Designing a nanobody against a ribosomal subunit interface protein

One asparagine, on a helix of the target, touches three residues of the starting nanobody at once. The target is a ribosomal subunit interface protein from unclassified Candidatus Peregrinibacteria, possibly a single domain of it. All structures and binding effects here come from computation, and none from experiment.

Target: MEIQFFHKNLSEAEGAFFDEYVNQKTDSITSLLTKFASDAVLLTISAEKFEKHDAFEVEFLLKLPAKTLLSKEASHSINKAVDLSRDRLLSQVKKYMAHLRKDRSHKSLRKTEIEAPVEITQ

Starting nanobody: EVQLVESGGGLVQTGDSLRLSCAASGSISSAYYMAWFRQAPGKQRELVARVFKNGNINYADFAKVRFTISRDTAKQTVYLQMSSLRPEDTAVYYCAVLTNSGFYWGQGTQVTVSS

Here is the predicted structure of the unmutated complex.
Amino acid sequence: MEIQFFHKNLSEAEGAFFDEYVNQKTDSITSLLTKFASDAVLLTISAEKFEKHDAFEVEFLLKLPAKTLLSKEASHSINKAVDLSRDRLLSQVKKYMAHLRKDRSHKSLRKTEIEAPVEITQ
Amino acid sequence: EVQLVESGGGLVQTGDSLRLSCAASGSISSAYYMAWFRQAPGKQRELVARVFKNGNINYADFAKVRFTISRDTAKQTVYLQMSSLRPEDTAVYYCAVLTNSGFYWGQGTQVTVSS
């Protein structure tokens, strides 16, 4: 699966550990997406440090052919923010895949829905 | 200890393709990822692409369309296929492996793209 990472106000060390921790946490998401071609799925993960509160906000953005799913969570621990955001995304993926199973009457998955603009510069 | 040996650099013309290879000696079974970085004259070293242990791949924006990273886990080797090369791709390309001890770096291979 292709993934993209964005950081805001993270040190180089914080960014490196964030990316690896997130990568370890994506397998549960990937396992639910085996129906999709690998080039039809993009996962974008963003982390922002808020110095005022000594807190981190983590966003998962999952772009599928016919749907975009988003989760965002904050914590004083970056790993906790990742875990919470991943869990919220995972719940949405399960719901969506359940809807696709119910909606199957030999129709193909829709590919014409919505772009997800996710580019931020670091 | 891990040692990395890059190969496949050289002088090419605009529009050409080039494939870089990087072989690791020593075990990298516990490594987090293998990556390609590049450093152009007068610029900071920048990520080009990486492949994580679980097979996830991350590209820099400039590399998404024209470059492909791949891996042979049995050979402990990572490749960078570069296509439609441009003069701005001229750099020293470094192979890297991230572990809990930090990065191991290769010596680098020069890629020069003439107009």

Numbering is sequential along each chain, with no antibody scheme. That asparagine is target N23, contacted by F52, N54 and N56 in the binder's CDR2. The same loop salt-bridges to target D19 and runs along the strand containing target I3 and F5. Each trial edits the running best, initially this starting design.

1. Q: What do N56K and N58Y do together in CDR2? A: They make a far poorer predicted binder, with no reliable pose. Binder N56 had hydrogen-bonded to target N23 and T26, while N58 bonded to the backbone of target I3 and rested against F5. Larger side chains may disrupt these bonds, though neither edit can be singled out.

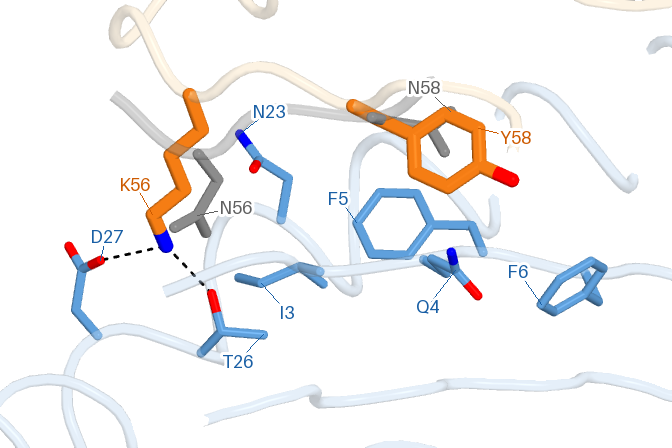
N56K and N58Y near target I3, F5, N23 and T26, with old side chains gray, new ones orange and target residues blue. Only one of the repeated predictions is pictured each time, with dashes for its possible hydrogen bonds; some don't hold up in repeat predictions, and the text doesn't count them.

2. Q: How about N54V with Y59K, also in CDR2? A: This is a far poorer predicted binder, and its placement is uncertain. Valine's side chain cannot make the hydrogen bonds that binder N54 made to target N23 and D27. Binder Y59 bonded to target Q4 through its backbone, so lysine's share of the loss is unclear.

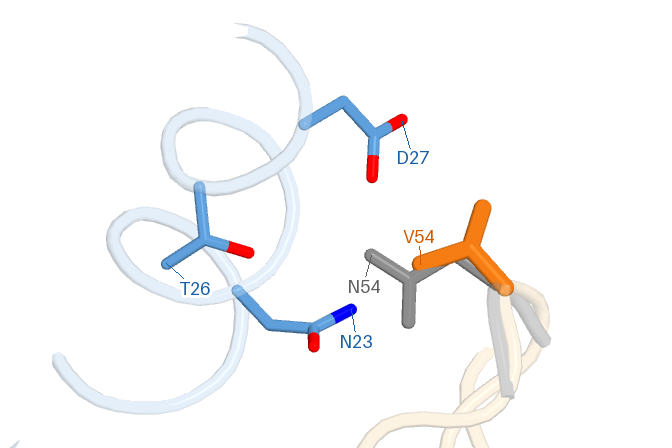
N54V overlaid on the earlier pose, beside target N23, T26 and D27.

3. Q: What happens with N56T alone? A: The variant is a much poorer predicted binder and finds no convincing pose. Threonine is polar, but shorter and branched, so it probably cannot bridge target N23 and T26 as the asparagine amide does.

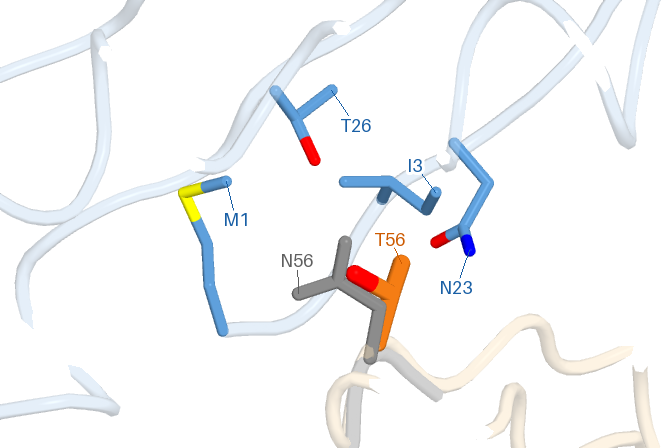
N56T overlaid on the earlier pose, beside target I3, N23 and T26.

4. Q: And Y33A in CDR1 with N54R in CDR2? A: The pair gives a far poorer predicted binder, without a dependable pose. Binder Y33 only grazed target E20. Arginine could in principle pair with target D27, but may be too long to preserve N54's bonds to N23. Either edit could be responsible.

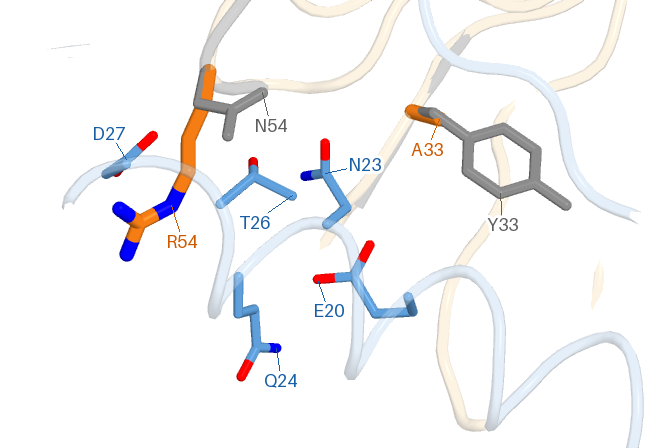
Y33A and N54R overlaid on the earlier pose, near target E20, N23 and D27.

5. Q: What follows from F52S and I57Y in CDR2? A: A far poorer predicted binder results, with no settled pose. Serine removes the ring that lay against target F5 and N23. Tyrosine might also disturb binder 57's backbone pairing with target M1 and I3.

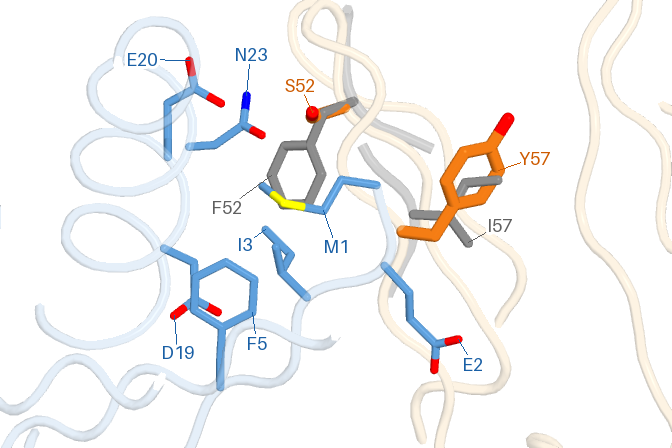
F52S and I57Y overlaid on the earlier pose, near target M1, I3, F5 and N23.

6. Q: How does F52I fare by itself? A: It too is a far poorer predicted binder that cannot be placed reliably. Isoleucine remains hydrophobic, which suggests that the contact with target F5 and N23 depends on phenylalanine's flat shape.

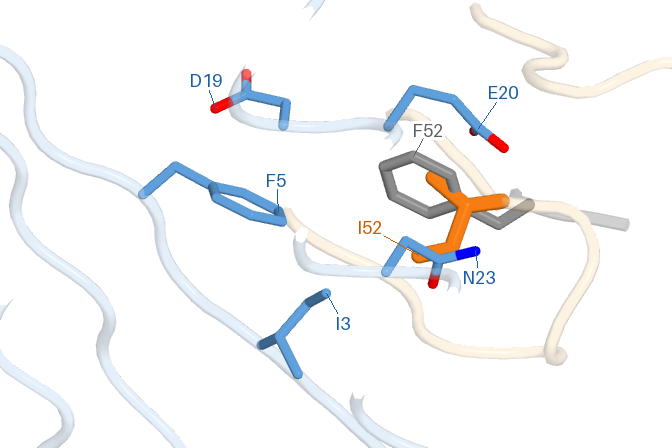
F52I overlaid on the earlier pose, near target F5 and N23.

7. Q: What does N56L do? A: It yields a much poorer predicted binder, again lacking a clear pose. Leucine is close to asparagine in size but offers no hydrogen bonds to target N23 or T26. Taken with threonine, this suggests that both reach and polarity matter.

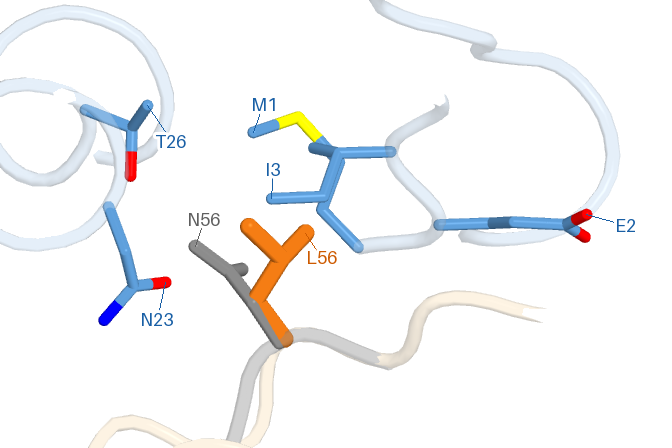
N56L overlaid on the earlier pose, beside target I3, N23 and T26.

8. Q: What if CDR2 takes two histidines, R50H and N54H? A: The design is a far poorer predicted binder, with no trustworthy pose. Mostly neutral histidine would give up binder R50's salt bridge to target D19, and a ring may not reproduce N54's hydrogen bonds. The two effects cannot be separated here.

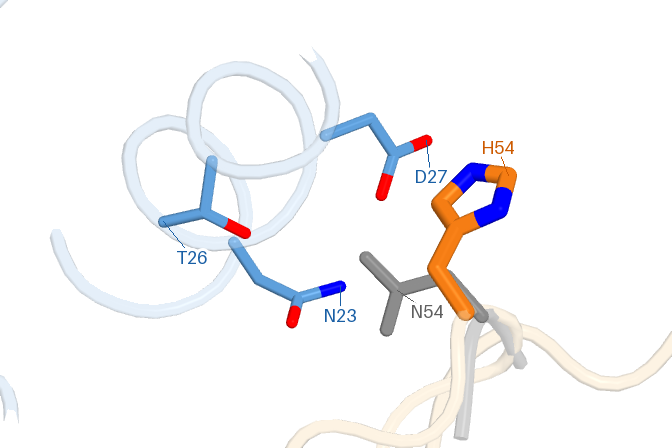
N54H overlaid on the earlier pose, beside target N23, T26 and D27.

9. Q: What about M34S in CDR1 with F103M in CDR3? A: This is about as good a predicted binder as the running best, which stays in place. Neither position touches the target steadily before or after, plausibly explaining the lack of change.

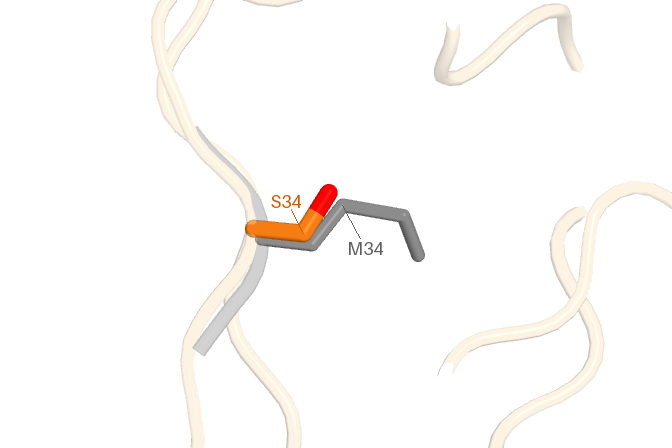
M34S, with no target residue close enough to be drawn.

10. Q: What comes of Y33M in CDR1 with F103L in CDR3? A: They make a better predicted binder, and both are carried forward. The pose shifts. Binder 33 loses its faint contact with target E20, while L103 settles against target E12, A13 and A16, whose small alanines suit a compact hydrophobic partner. Binder framework R45 gains a salt bridge to target E12, and binder F52 trades target F5 for D19 and E20. Binder N54 loses its bonds to target D27 and the N23 backbone. Credit belongs to the pair.

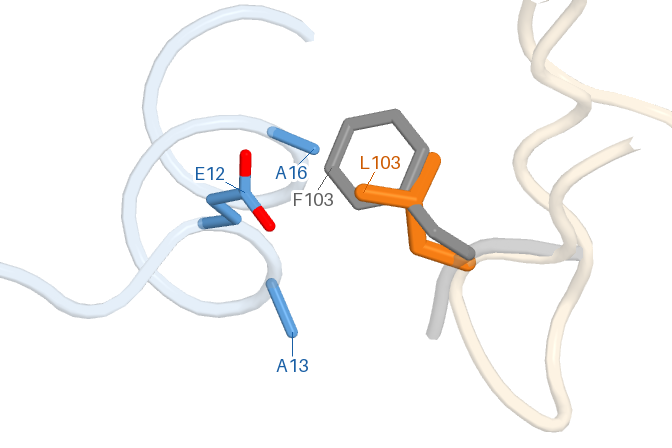
F103L beside target E12, A13 and A16, with the old binder overlaid on the new pose.

11. Q: How do R50F and F52H affect CDR2? A: They produce a far poorer predicted binder whose pose is unresolved. Phenylalanine at binder 50 cannot salt-bridge to target D19, and histidine at 52 offers a smaller, more polar ring to target D19, E20 and N23. Both may contribute.

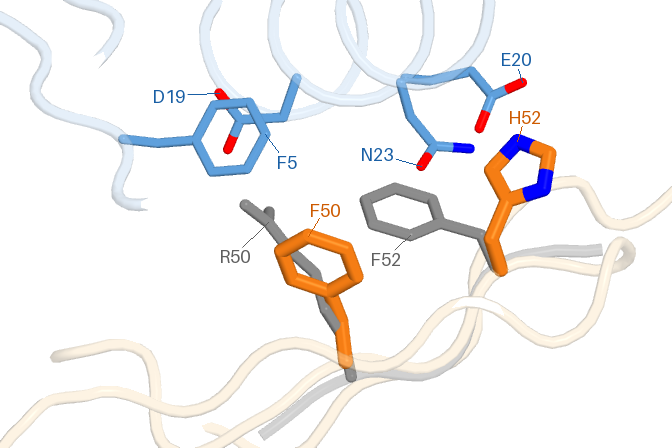
R50F and F52H overlaid on the earlier pose, near target F5, D19, E20 and N23.

12. Q: What is the effect of L98N in CDR3? A: The result is a much poorer predicted binder, with no firm pose. Binder L98 had nestled against target A16, F17 and E20. A polar amide is probably ill suited to covering the alanine and aromatic ring.

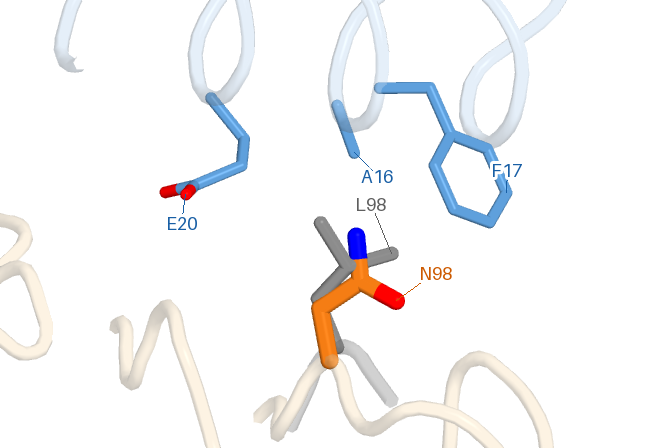
L98N overlaid on the earlier pose, beside target A16, F17 and E20.

13. Q: What does Y32G do in CDR1? A: It gives a better predicted binder and becomes the running best. Tyrosine lay against target E20, which glycine hardly reaches. Binder N56 now also presses on target N23, while binder N58 loses target F5 and binder D61 loses its hydrogen bond to target Q4. The contacts do not readily explain the gain; removing the ring may let the loops settle.

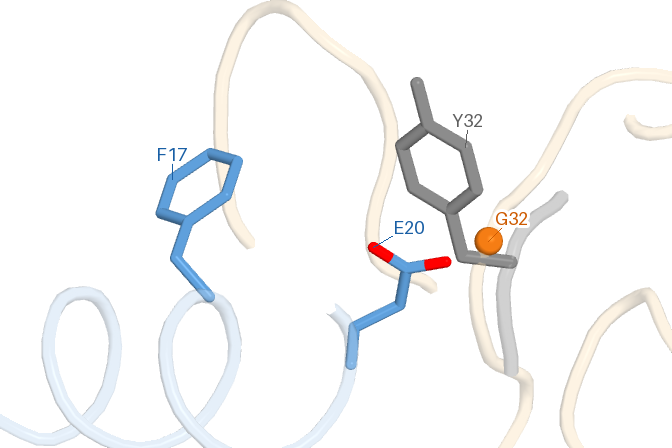
Y32G near target F17 and E20.

14. Q: What about adding a hydroxyl with F52Y? A: This makes a far poorer predicted binder, with no credible pose. Binder F52 sat against target D19, E20 and N23, where the extra oxygen may not fit. Since isoleucine also fared badly, the position appears selective for phenylalanine.

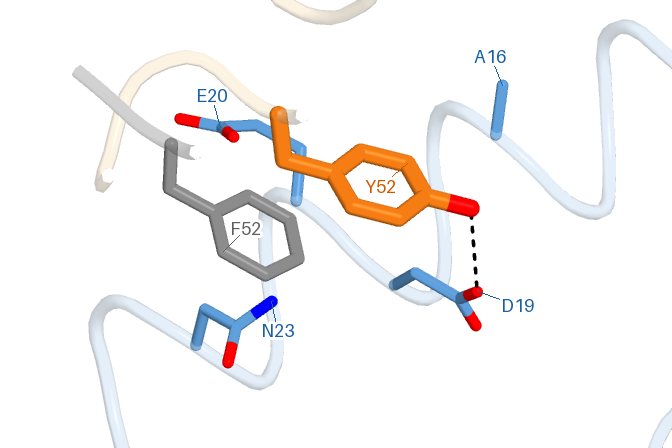
F52Y near target A16, D19, E20 and N23.

15. Q: What happens on reverting CDR3 with L103F? A: The variant is a poorer predicted binder. Both side chains touch target E12, A13 and A16, so the contacts alone do not explain it. This single edit does support leucine at 103, perhaps because it fits the helix more snugly.

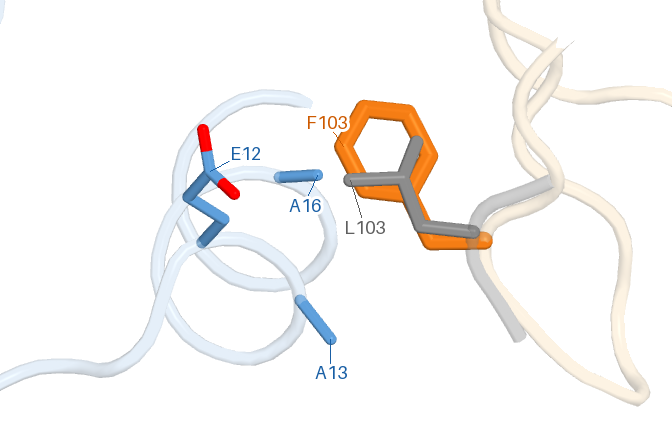
L103F beside target E12, A13 and A16.

16. Q: And L103F combined with L98I? A: This is also a poorer predicted binder. Binder F103 keeps the same partners, and I98 retains target A16 and F17 but loses E20. Binder M33 gains a backbone hydrogen bond to target E20, and binder F52 regains target F5. Since L103F is unfavorable alone, isoleucine's own effect is uncertain.

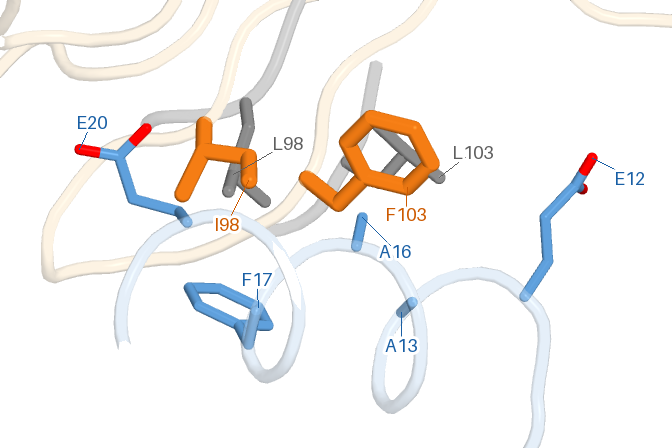
L98I and L103F near target E12, A13, A16, F17 and E20.

17. Q: What do G32R in CDR1 and R50H in CDR2 do together? A: They give a comparable predicted binder, and neither is kept. Binder R32 touches target F17 and salt-bridges to E20. Binder H50 touches target F5 and holds D19 with a hydrogen bond in place of the salt bridge. Binder M33 and N58 pick up target A16 and F5 respectively, while binder N56 lies less closely on N23. Gains and losses may cancel, and histidine at 50 is tolerated in this setting.

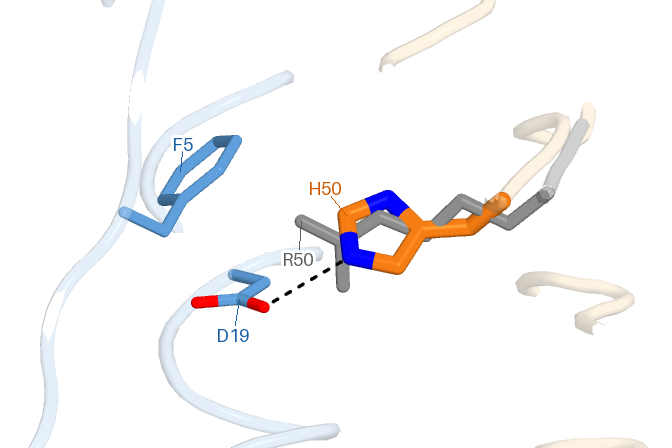
R50H beside target F5 and D19.

18. Q: How do N100A and L103Q fare in CDR3? A: They make a far poorer predicted binder, with no dependable placement. Binder N100 only brushed target F17, whereas L103 covered target E12, A13 and A16. Polar glutamine against those alanines is the likelier cause, though it is not tested alone.

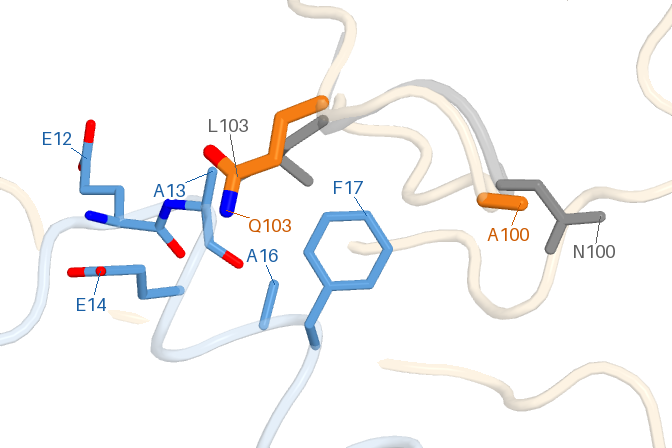
N100A and L103Q overlaid on the earlier pose, near target E12, A13, A16 and F17.

The best design overall comes from trial 13 and carries Y32G, Y33M and F103L. It is a far better predicted binder than the start, with a confidently modelled interface.

Final nanobody: EVQLVESGGGLVQTGDSLRLSCAASGSISSAGMMAWFRQAPGKQRELVARVFKNGNINYADFAKVRFTISRDTAKQTVYLQMSSLRPEDTAVYYCAVLTNSGLYWGQGTQVTVSS

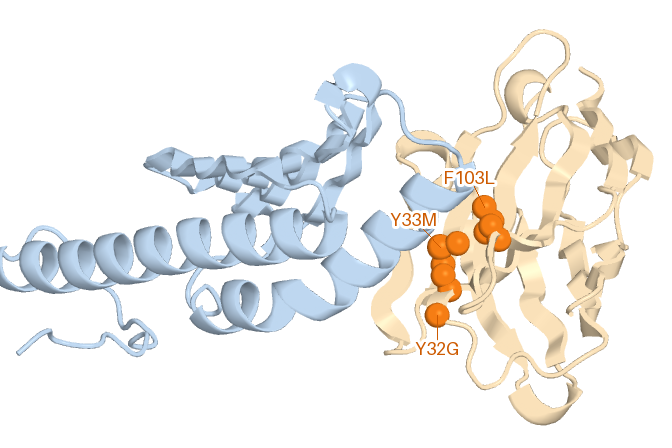
The final complex, with the target pale blue, the binder pale orange and side chains that differ from the start as orange spheres.

The predictions favor a binder that covers the target's helical face from E12 to N23. Leucines at binder 98 and 103 suit the patch around target A13, A16 and F17. Phenylalanine at binder 52 lies across target D19, E20 and N23, and asparagines at 54 and 56 hydrogen-bond to N23, although 54 is only ever changed alongside another position. Binder R45, R50 and K64 supply positive charge to target E12, D19 and E2 respectively, and binder W105 also rests on E12. At binder 32, glycine is favored over tyrosine.

The predictions argue against polar replacements for the two leucines, phenylalanine at 103, and exchanging F52 or N56 even for close relatives.